Designing a nanobody against a tautomerase enzyme

Target, a tautomerase enzyme: MPMIRISTAFPYSDTEKKEISDLIQSCMEEHFDTPKNDRFHIFEQLKGSELIVDPNYWVEQARSDKFIMLYITSGKIRTLDQKSALMKSVTEQLGETYAIPEQDVMFVIVQNTFTEWCFGHAERADQRIQRMLAK

Starting nanobody, numbered sequentially rather than by an antibody scheme: QVKLEESGGGLVQAGGSLRLSCAASGRVDSSYVMGWFRQTPGKERELVAAILESFDYKHYADSVKGRFTISRDNAKSTVYLQMNSLKPEDTAVYYCAAYDPRTGIMYWGPGTQVTVSS

Predicted starting complex, target first:
Amino acid sequence: MPMIRISTAFPYSDTEKKEISDLIQSCMEEHFDTPKNDRFHIFEQLKGSELIVDPNYWVEQARSDKFIMLYITSGKIRTLDQKSALMKSVTEQLGETYAIPEQDVMFVIVQNTFTEWCFGHAERADQRIQRMLAK
Amino acid sequence: QVKLEESGGGLVQAGGSLRLSCAASGRVDSSYVMGWFRQTPGKERELVAAILESFDYKHYADSVKGRFTISRDNAKSTVYLQMNSLKPEDTAVYYCAAYDPRTGIMYWGPGTQVTVSS
């Protein structure tokens, strides 16, 4: 189960935020071994003062006001090829649909395990699975 | 619709090994919890082992830890239970199960008999 925070200071409409979430989800399903309809997305529409970004760090052209960060928490280890395919696909589709230049799309992937999750009911996911299966 | 079919059961001497297979068809994907249960006559089904592929997570009952191994072949939609160091107490009908965490529905195979002779 991936969880994704989508952070930007660019003023997208509610419709555009949903479309961006749908676009990202499609890439996750195709390239990142994500089951259909596994979606936990937080779209963070920030003020410029709340998103402070180095314009030049590791990029060939300066970042613009269209900068967008994808912070992805994954409860399963993904391969380098899966990570690369996801990054390429999301970047290409954001560029095609929203004219976001490639230097504006930043990814951070954090991997953890099933015991780091609580989906609800104040139970670790590993405790929850046993309870649900015992029924 | 989800359909499960077990195979690999049979008669084995104590200390021996068997490998159970469960072929899954339909809408079973990596978000489903796949598992093995067992049942002896007059008792309720008990969980033996479970695997959740989307998290690389496995669970075993205390009675089988270190002897049984659950695994999954996603390319063939098949779940395995490797049973080593079998004991007469392991004699039961073994059921494959698939649990959908979105609907709460549990799907069951028809079961396969495992008999461990002393």

None of these binders has been made or tested, and every structure and binding effect is a prediction.

Round 1. The starting design is the baseline, and the replacement p.Tyr57Glu, in the binder's CDR2 loop, is expected to hurt badly. Tyr57 lies against the target's Phe114, Asp126 and Ile129, all in helices. With glutamate, the model cannot place the binder reliably, so there are no new contacts to read. Plausibly, a negative charge near the target's Asp126 is a poor substitute for a broad aromatic ring. Tyr57 stays.

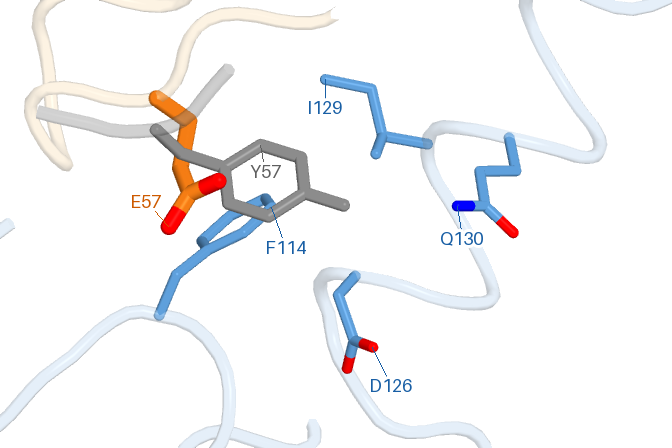
The binder's p.Tyr57Glu near target Phe114, Asp126, Ile129 and Gln130, with the old side chain in gray, the new one in orange and target residues in blue. Only one of the repeated predictions is pictured each time, with dashes for its possible hydrogen bonds; the text counts only contacts that most of the models share.

Round 2. With p.Tyr57Val, predicted binding is much weaker than the baseline's. Again no dependable binding arrangement emerges. Valine is uncharged and hydrophobic, so charge cannot be the whole explanation at this position. Its short, branched side chain probably cannot cover the surface that tyrosine spans across the target's Phe114, Asp126 and Ile129. The baseline is unchanged.

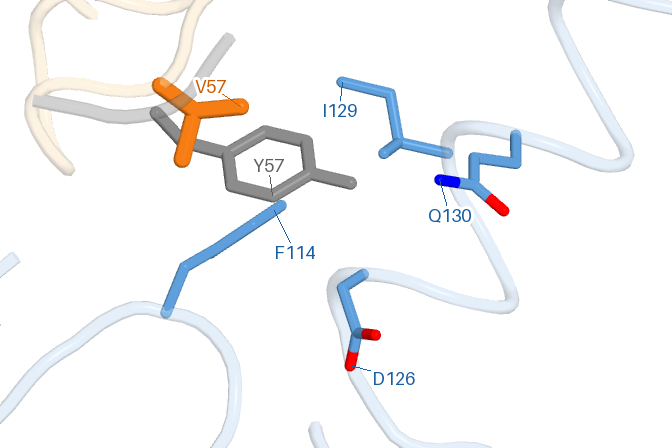
The binder's p.Tyr57Val beside target Phe114, Asp126, Ile129 and Gln130.

Round 3. The CDR3 replacement p.Asp100Asn leaves the modelled interaction about the same. It removes a negative charge while preserving size and shape. Neither side chain makes a lasting contact with the target, which likely explains why the charge matters so little. The baseline keeps Asp100.

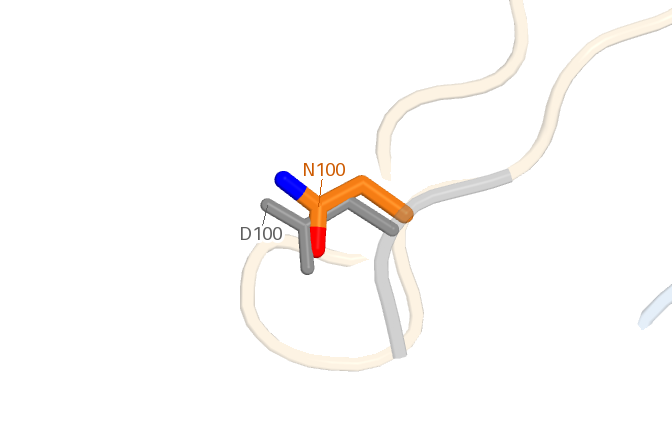
The binder's p.Asp100Asn, with no target residue near enough to draw.

Round 4. Carrying both p.Phe55His in CDR2 and p.Tyr99His in CDR3, the nanobody is much less likely to bind, by the model. In the baseline, Phe55 nestles among the target's Met1, Gly75, Phe114, Trp117 and Phe119, while Tyr99 rests on the target's Met132 and Leu133. The variant's placement is too uncertain to interpret. Both surfaces are largely nonpolar and may suit a smaller, more polar histidine poorly, but the blame cannot be divided between the replacements. Neither is kept.

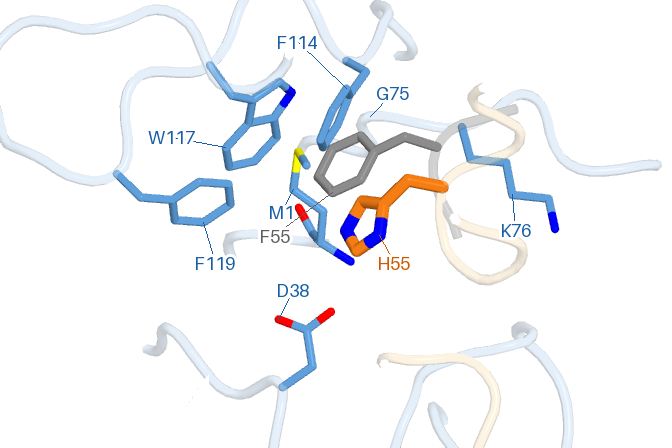
The binder's p.Phe55His among target Met1, Asp38, Gly75, Lys76, Phe114, Trp117 and Phe119.

Round 5. Together, p.Phe55Leu and p.Asp56Pro are expected to give a far weaker binder. The baseline has Phe55 in its aromatic pocket and Asp56 against the target's Lys76, whereas the variant finds no convincing fit. Leucine remains hydrophobic but lacks the flat ring. Proline removes a negative charge near the lysine and restricts the CDR2 backbone. Either change could be responsible, and both are dropped.

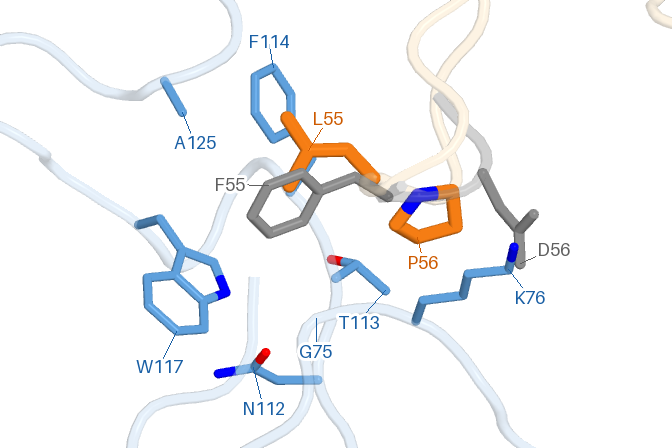
The binder's p.Phe55Leu and p.Asp56Pro, overlaid on the earlier design's pose, near target Gly75, Lys76, Phe114 and Trp117.

Round 6. Predicted binding is essentially unchanged by p.Arg102His in CDR3. Arg102 leans on the target's Asn37, hydrogen-bonds to its backbone and forms a salt bridge with the target's Asp38. Histidine preserves the Asn37 contacts and meets Asp38 with a hydrogen bond instead. This target loop therefore seems content with a hydrogen-bonding partner, even without a full positive charge. Arg102 remains in the baseline.

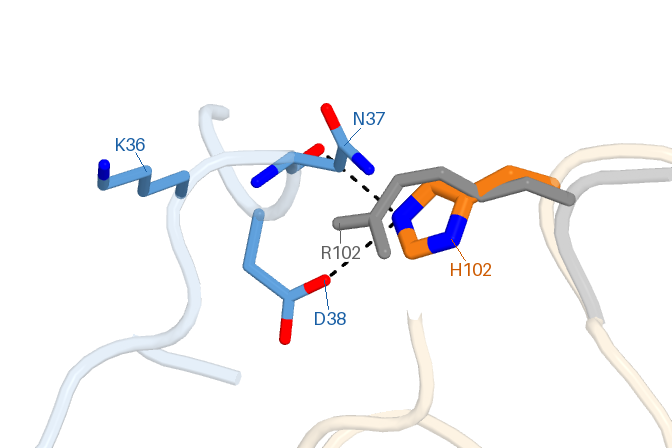
The binder's p.Arg102His next to target Lys36, Asn37 and Asp38.

Round 7. When p.Phe55Tyr is combined with p.Asp56Leu, the modelled interaction gets far weaker. No trustworthy complex is predicted. Tyrosine adds a hydroxyl to the ring that sits by the target's Phe114, Trp117 and Phe119, and burying that group could be costly. Leucine, meanwhile, takes away the acid beside the target's Lys76. Since this round and round 5 both alter Asp56, neither shows what the change at position 55 does alone. The baseline stands.

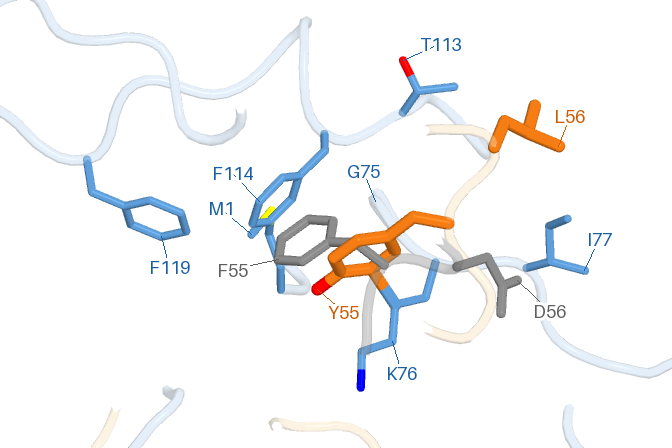
The binder's p.Phe55Tyr and p.Asp56Leu near target Met1, Gly75, Lys76, Ile77, Phe114 and Phe119.

Round 8. The CDR3 pair p.Tyr99Leu and p.Gly104Glu is expected to help. Leu99 holds on to the target's Leu133 but gives up tyrosine's contact with Met132. Where Gly104 had no persistent contact, Glu104 lies along that same Met132 and forms a salt bridge with the target's Arg128. Glutamate suits such a spot, since its carbon stem can touch a nonpolar neighbor while its tip pairs with a positive charge. Elsewhere, the binder's Ser54 gains a backbone-to-backbone hydrogen bond with target Met1, its Tyr57 trades contact with target Ile129 for a hydrogen bond to Gln130, and its His59 leaves Gln130. The salt bridge is an attractive explanation, but neither replacement is tried alone. Both enter the new baseline.

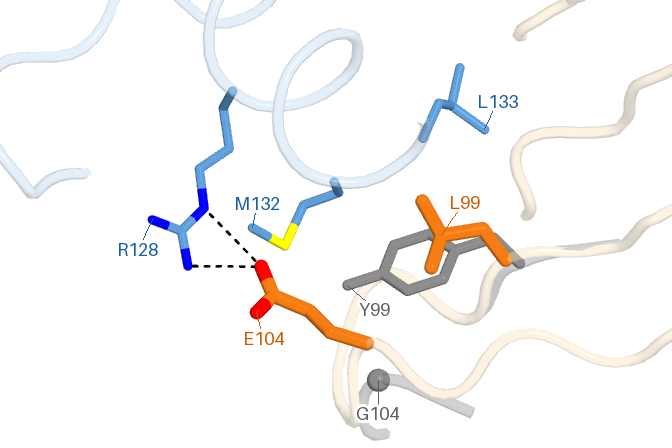
The binder's p.Tyr99Leu and p.Gly104Glu against target Arg128, Met132 and Leu133.

Round 9. On this baseline, p.Phe55Trp is expected neither to help nor to hurt. Tryptophan touches the same target residues as phenylalanine (Met1, Gly75, Phe114, Trp117 and Phe119), so the pocket apparently accepts a larger aromatic ring. The binder's Leu99 picks up target Met132, and its Glu104 adds a salt bridge to target Lys135. Against that, the binder's Ser31 slips off target Pro35, and its Ser54 and Arg102 lose their hydrogen bonds to the backbone of target Met1 and Asn37, respectively. The gains and losses may simply cancel. Phe55 is retained.

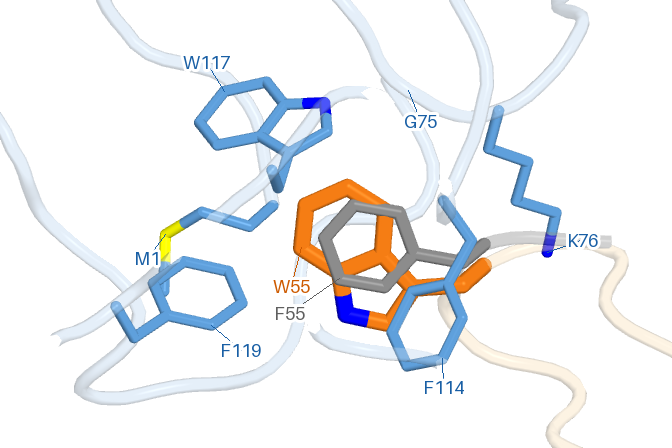
The binder's p.Phe55Trp among target Met1, Gly75, Lys76, Phe114, Trp117 and Phe119.

Round 10. The replacement p.Tyr57Ile makes binding far less likely, by the model. In the current baseline, Tyr57 covers the target's Phe114 and Asp126 and hydrogen-bonds to its Gln130. With isoleucine, the binder's position on the target is unresolved. Although larger than valine, isoleucine offers neither a ring nor a polar tip, which suggests that hydrophobic bulk is not enough here. The tyrosine stays.

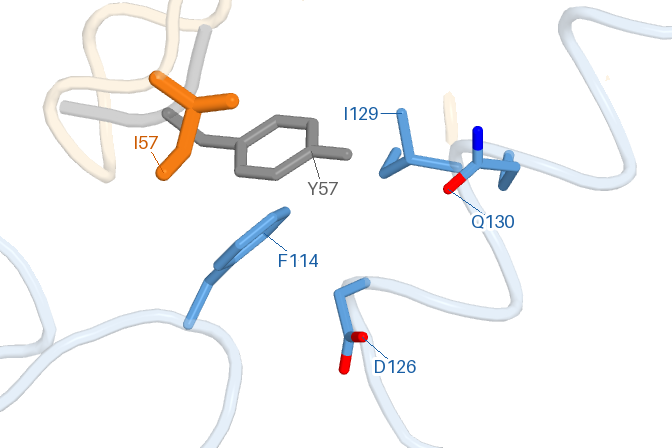
The binder's p.Tyr57Ile beside target Phe114, Asp126, Ile129 and Gln130.

Round 11. With p.Asp29Glu and p.Val33Ile, both in CDR1, predicted binding is weaker. Asp29 only grazes the target's Pro35, and Glu29 has no consistent partner. Ile33 meets the target's Ile129 and Leu133 just as valine does. The binder's Tyr57 and Leu99 regain target Ile129 and Met132, respectively, while its Ser31 loses Pro35. These shifts do not clearly explain the decline or show which replacement causes it. Both are discarded.

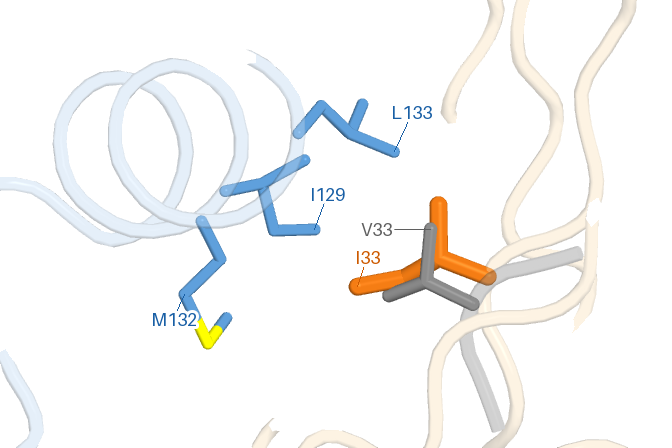
The binder's p.Val33Ile against target Ile129, Met132 and Leu133.

Round 12. The modelled interaction gets stronger with p.Ser54Glu in CDR2. Ser54's link to the target is a backbone hydrogen bond with Met1. Glu54 gives that up and settles against the target's Met1 and Pro35. The binder's His59 also returns to target Gln130, while its Arg102 loses the hydrogen bond to target Asn37. The new carboxylate sits close to the target's Asp38, which would ordinarily be unfavorable, so the inference is that the longer side chain's packing outweighs the repulsion. Glu54 joins the baseline.

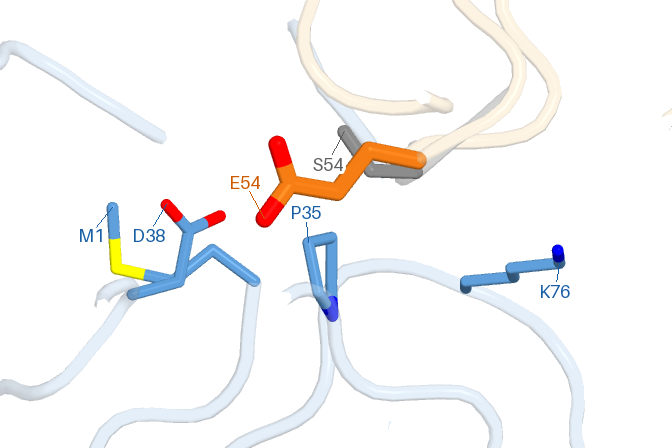
The binder's p.Ser54Glu near target Met1, Pro35, Asp38 and Lys76.

Round 13. Shortening that side chain with p.Glu54Asp is expected to make a weaker binder. Aspartate still touches the target's Pro35 and remains near its Asp38, but exchanges the packing on Met1 for a backbone hydrogen bond. The binder's Asp56 and Arg102 also gain hydrogen bonds, to the backbone of target Ile77 and Asn37, respectively. Extra hydrogen bonds thus do not guarantee a better prediction. Serine and aspartate both fare worse than glutamate, which points to reach across Met1, more than charge, as the useful feature. Glu54 is kept.

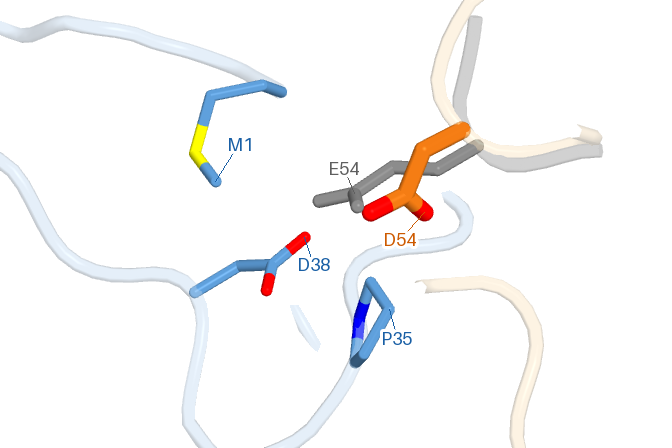
The binder's p.Glu54Asp near target Met1, Pro35 and Asp38.

Round 14. Predicted binding becomes much weaker with p.Leu52His in CDR2. Leu52 rests on the target's Phe114, but histidine leaves that ring and touches Ile129 instead. The binder's Glu54 gains a backbone hydrogen bond with target Met1, evidently without making up the difference. A polar ring probably fits this hydrophobic patch poorly, and the lost Phe114 contact may be costly. The baseline keeps Leu52.

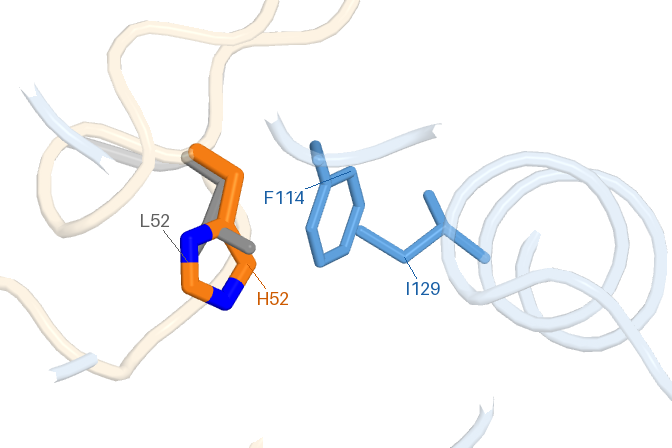
The binder's p.Leu52His by target Phe114 and Ile129.

Round 15. The replacement p.Tyr57Leu is expected to hurt severely. Leucine keeps contact with the target's Phe114 but loses both Asp126 and the hydrogen bond to Gln130. The disturbance spreads: the binder's Glu53 loses its salt bridge with target Lys76, its His59 leaves Gln130, and its Leu99 moves from target Leu133 to Met132. Taken with the glutamate, valine and isoleucine results, this suggests that tyrosine's long, flat ring and polar tip help seat the whole interface. Tyr57 is retained.

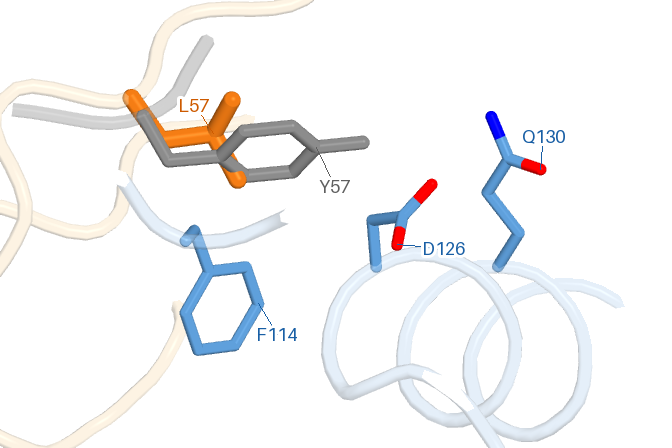
The binder's p.Tyr57Leu beside target Phe114, Asp126 and Gln130.

Round 16. With p.Ser31Tyr in CDR1, the nanobody is expected to be a much weaker binder. Tyrosine touches the target's Pro35, as serine does. The binder's Leu99 even gains target Met132, and its Glu104 gains a salt bridge with target Lys135. The contacts do not account for the drop, although a bulky ring may be hard to accommodate beside this target loop. Ser31 stays.

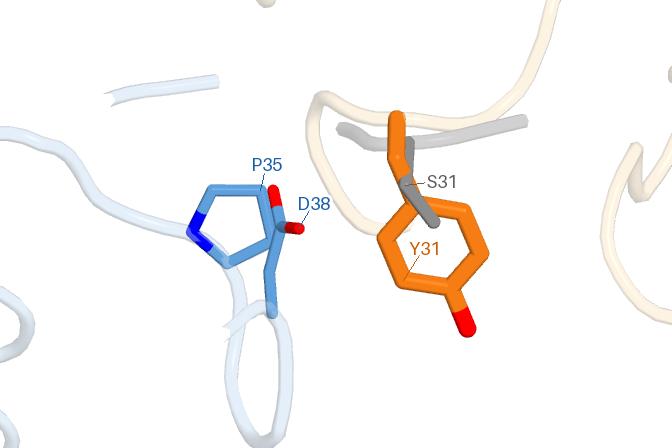
The binder's p.Ser31Tyr near target Pro35 and Asp38.

The best design overall is the baseline from round 12, carrying p.Ser54Glu, p.Tyr99Leu and p.Gly104Glu. Its predicted binding is far stronger than the starting nanobody's, though the modelled interface is only moderately certain.

Final nanobody: QVKLEESGGGLVQAGGSLRLSCAASGRVDSSYVMGWFRQTPGKERELVAAILEEFDYKHYADSVKGRFTISRDNAKSTVYLQMNSLKPEDTAVYYCAALDPRTEIMYWGPGTQVTVSS

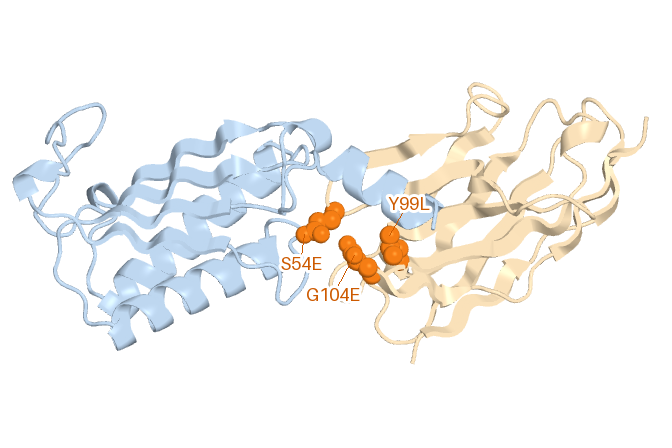
The whole final complex, with the target in pale blue, the binder in pale orange and the side chains that differ from the start as orange spheres.

The predictions favor a binder whose CDR2 closely fits the surface around the target's Phe114. The best-supported preference is tyrosine at binder position 57, spanning target Phe114, Asp126 and Gln130. Position 55 does equally well with phenylalanine or tryptophan in the pocket lined by target Met1, Gly75, Phe114, Trp117 and Phe119. Position 52 favors hydrophobic leucine, and position 54 favors glutamate, apparently for its reach over target Met1 and Pro35. The binder's Glu53 and Asp56 flank target Lys76, though neither is varied alone.

On the target's helical patch around Leu133, the favored design presents nonpolar side chains: Val33, Leu99 and Met106, with Phe37 and Leu47 from the framework. Its Glu104 pairs with target Arg128 at the edge, a feature supported only in combination with Leu99. Binder position 102 accepts arginine or histidine opposite target Asp38, and position 100 accepts aspartate or asparagine.

The predictions argue against aliphatic or acidic residues at binder position 57, histidine at 52, a shorter side chain at 54 and tyrosine in place of the small Ser31. They also disfavor the paired changes tried at 55 and 56, at 55 and 99, and at 29 and 33, where the individual culprits remain unknown.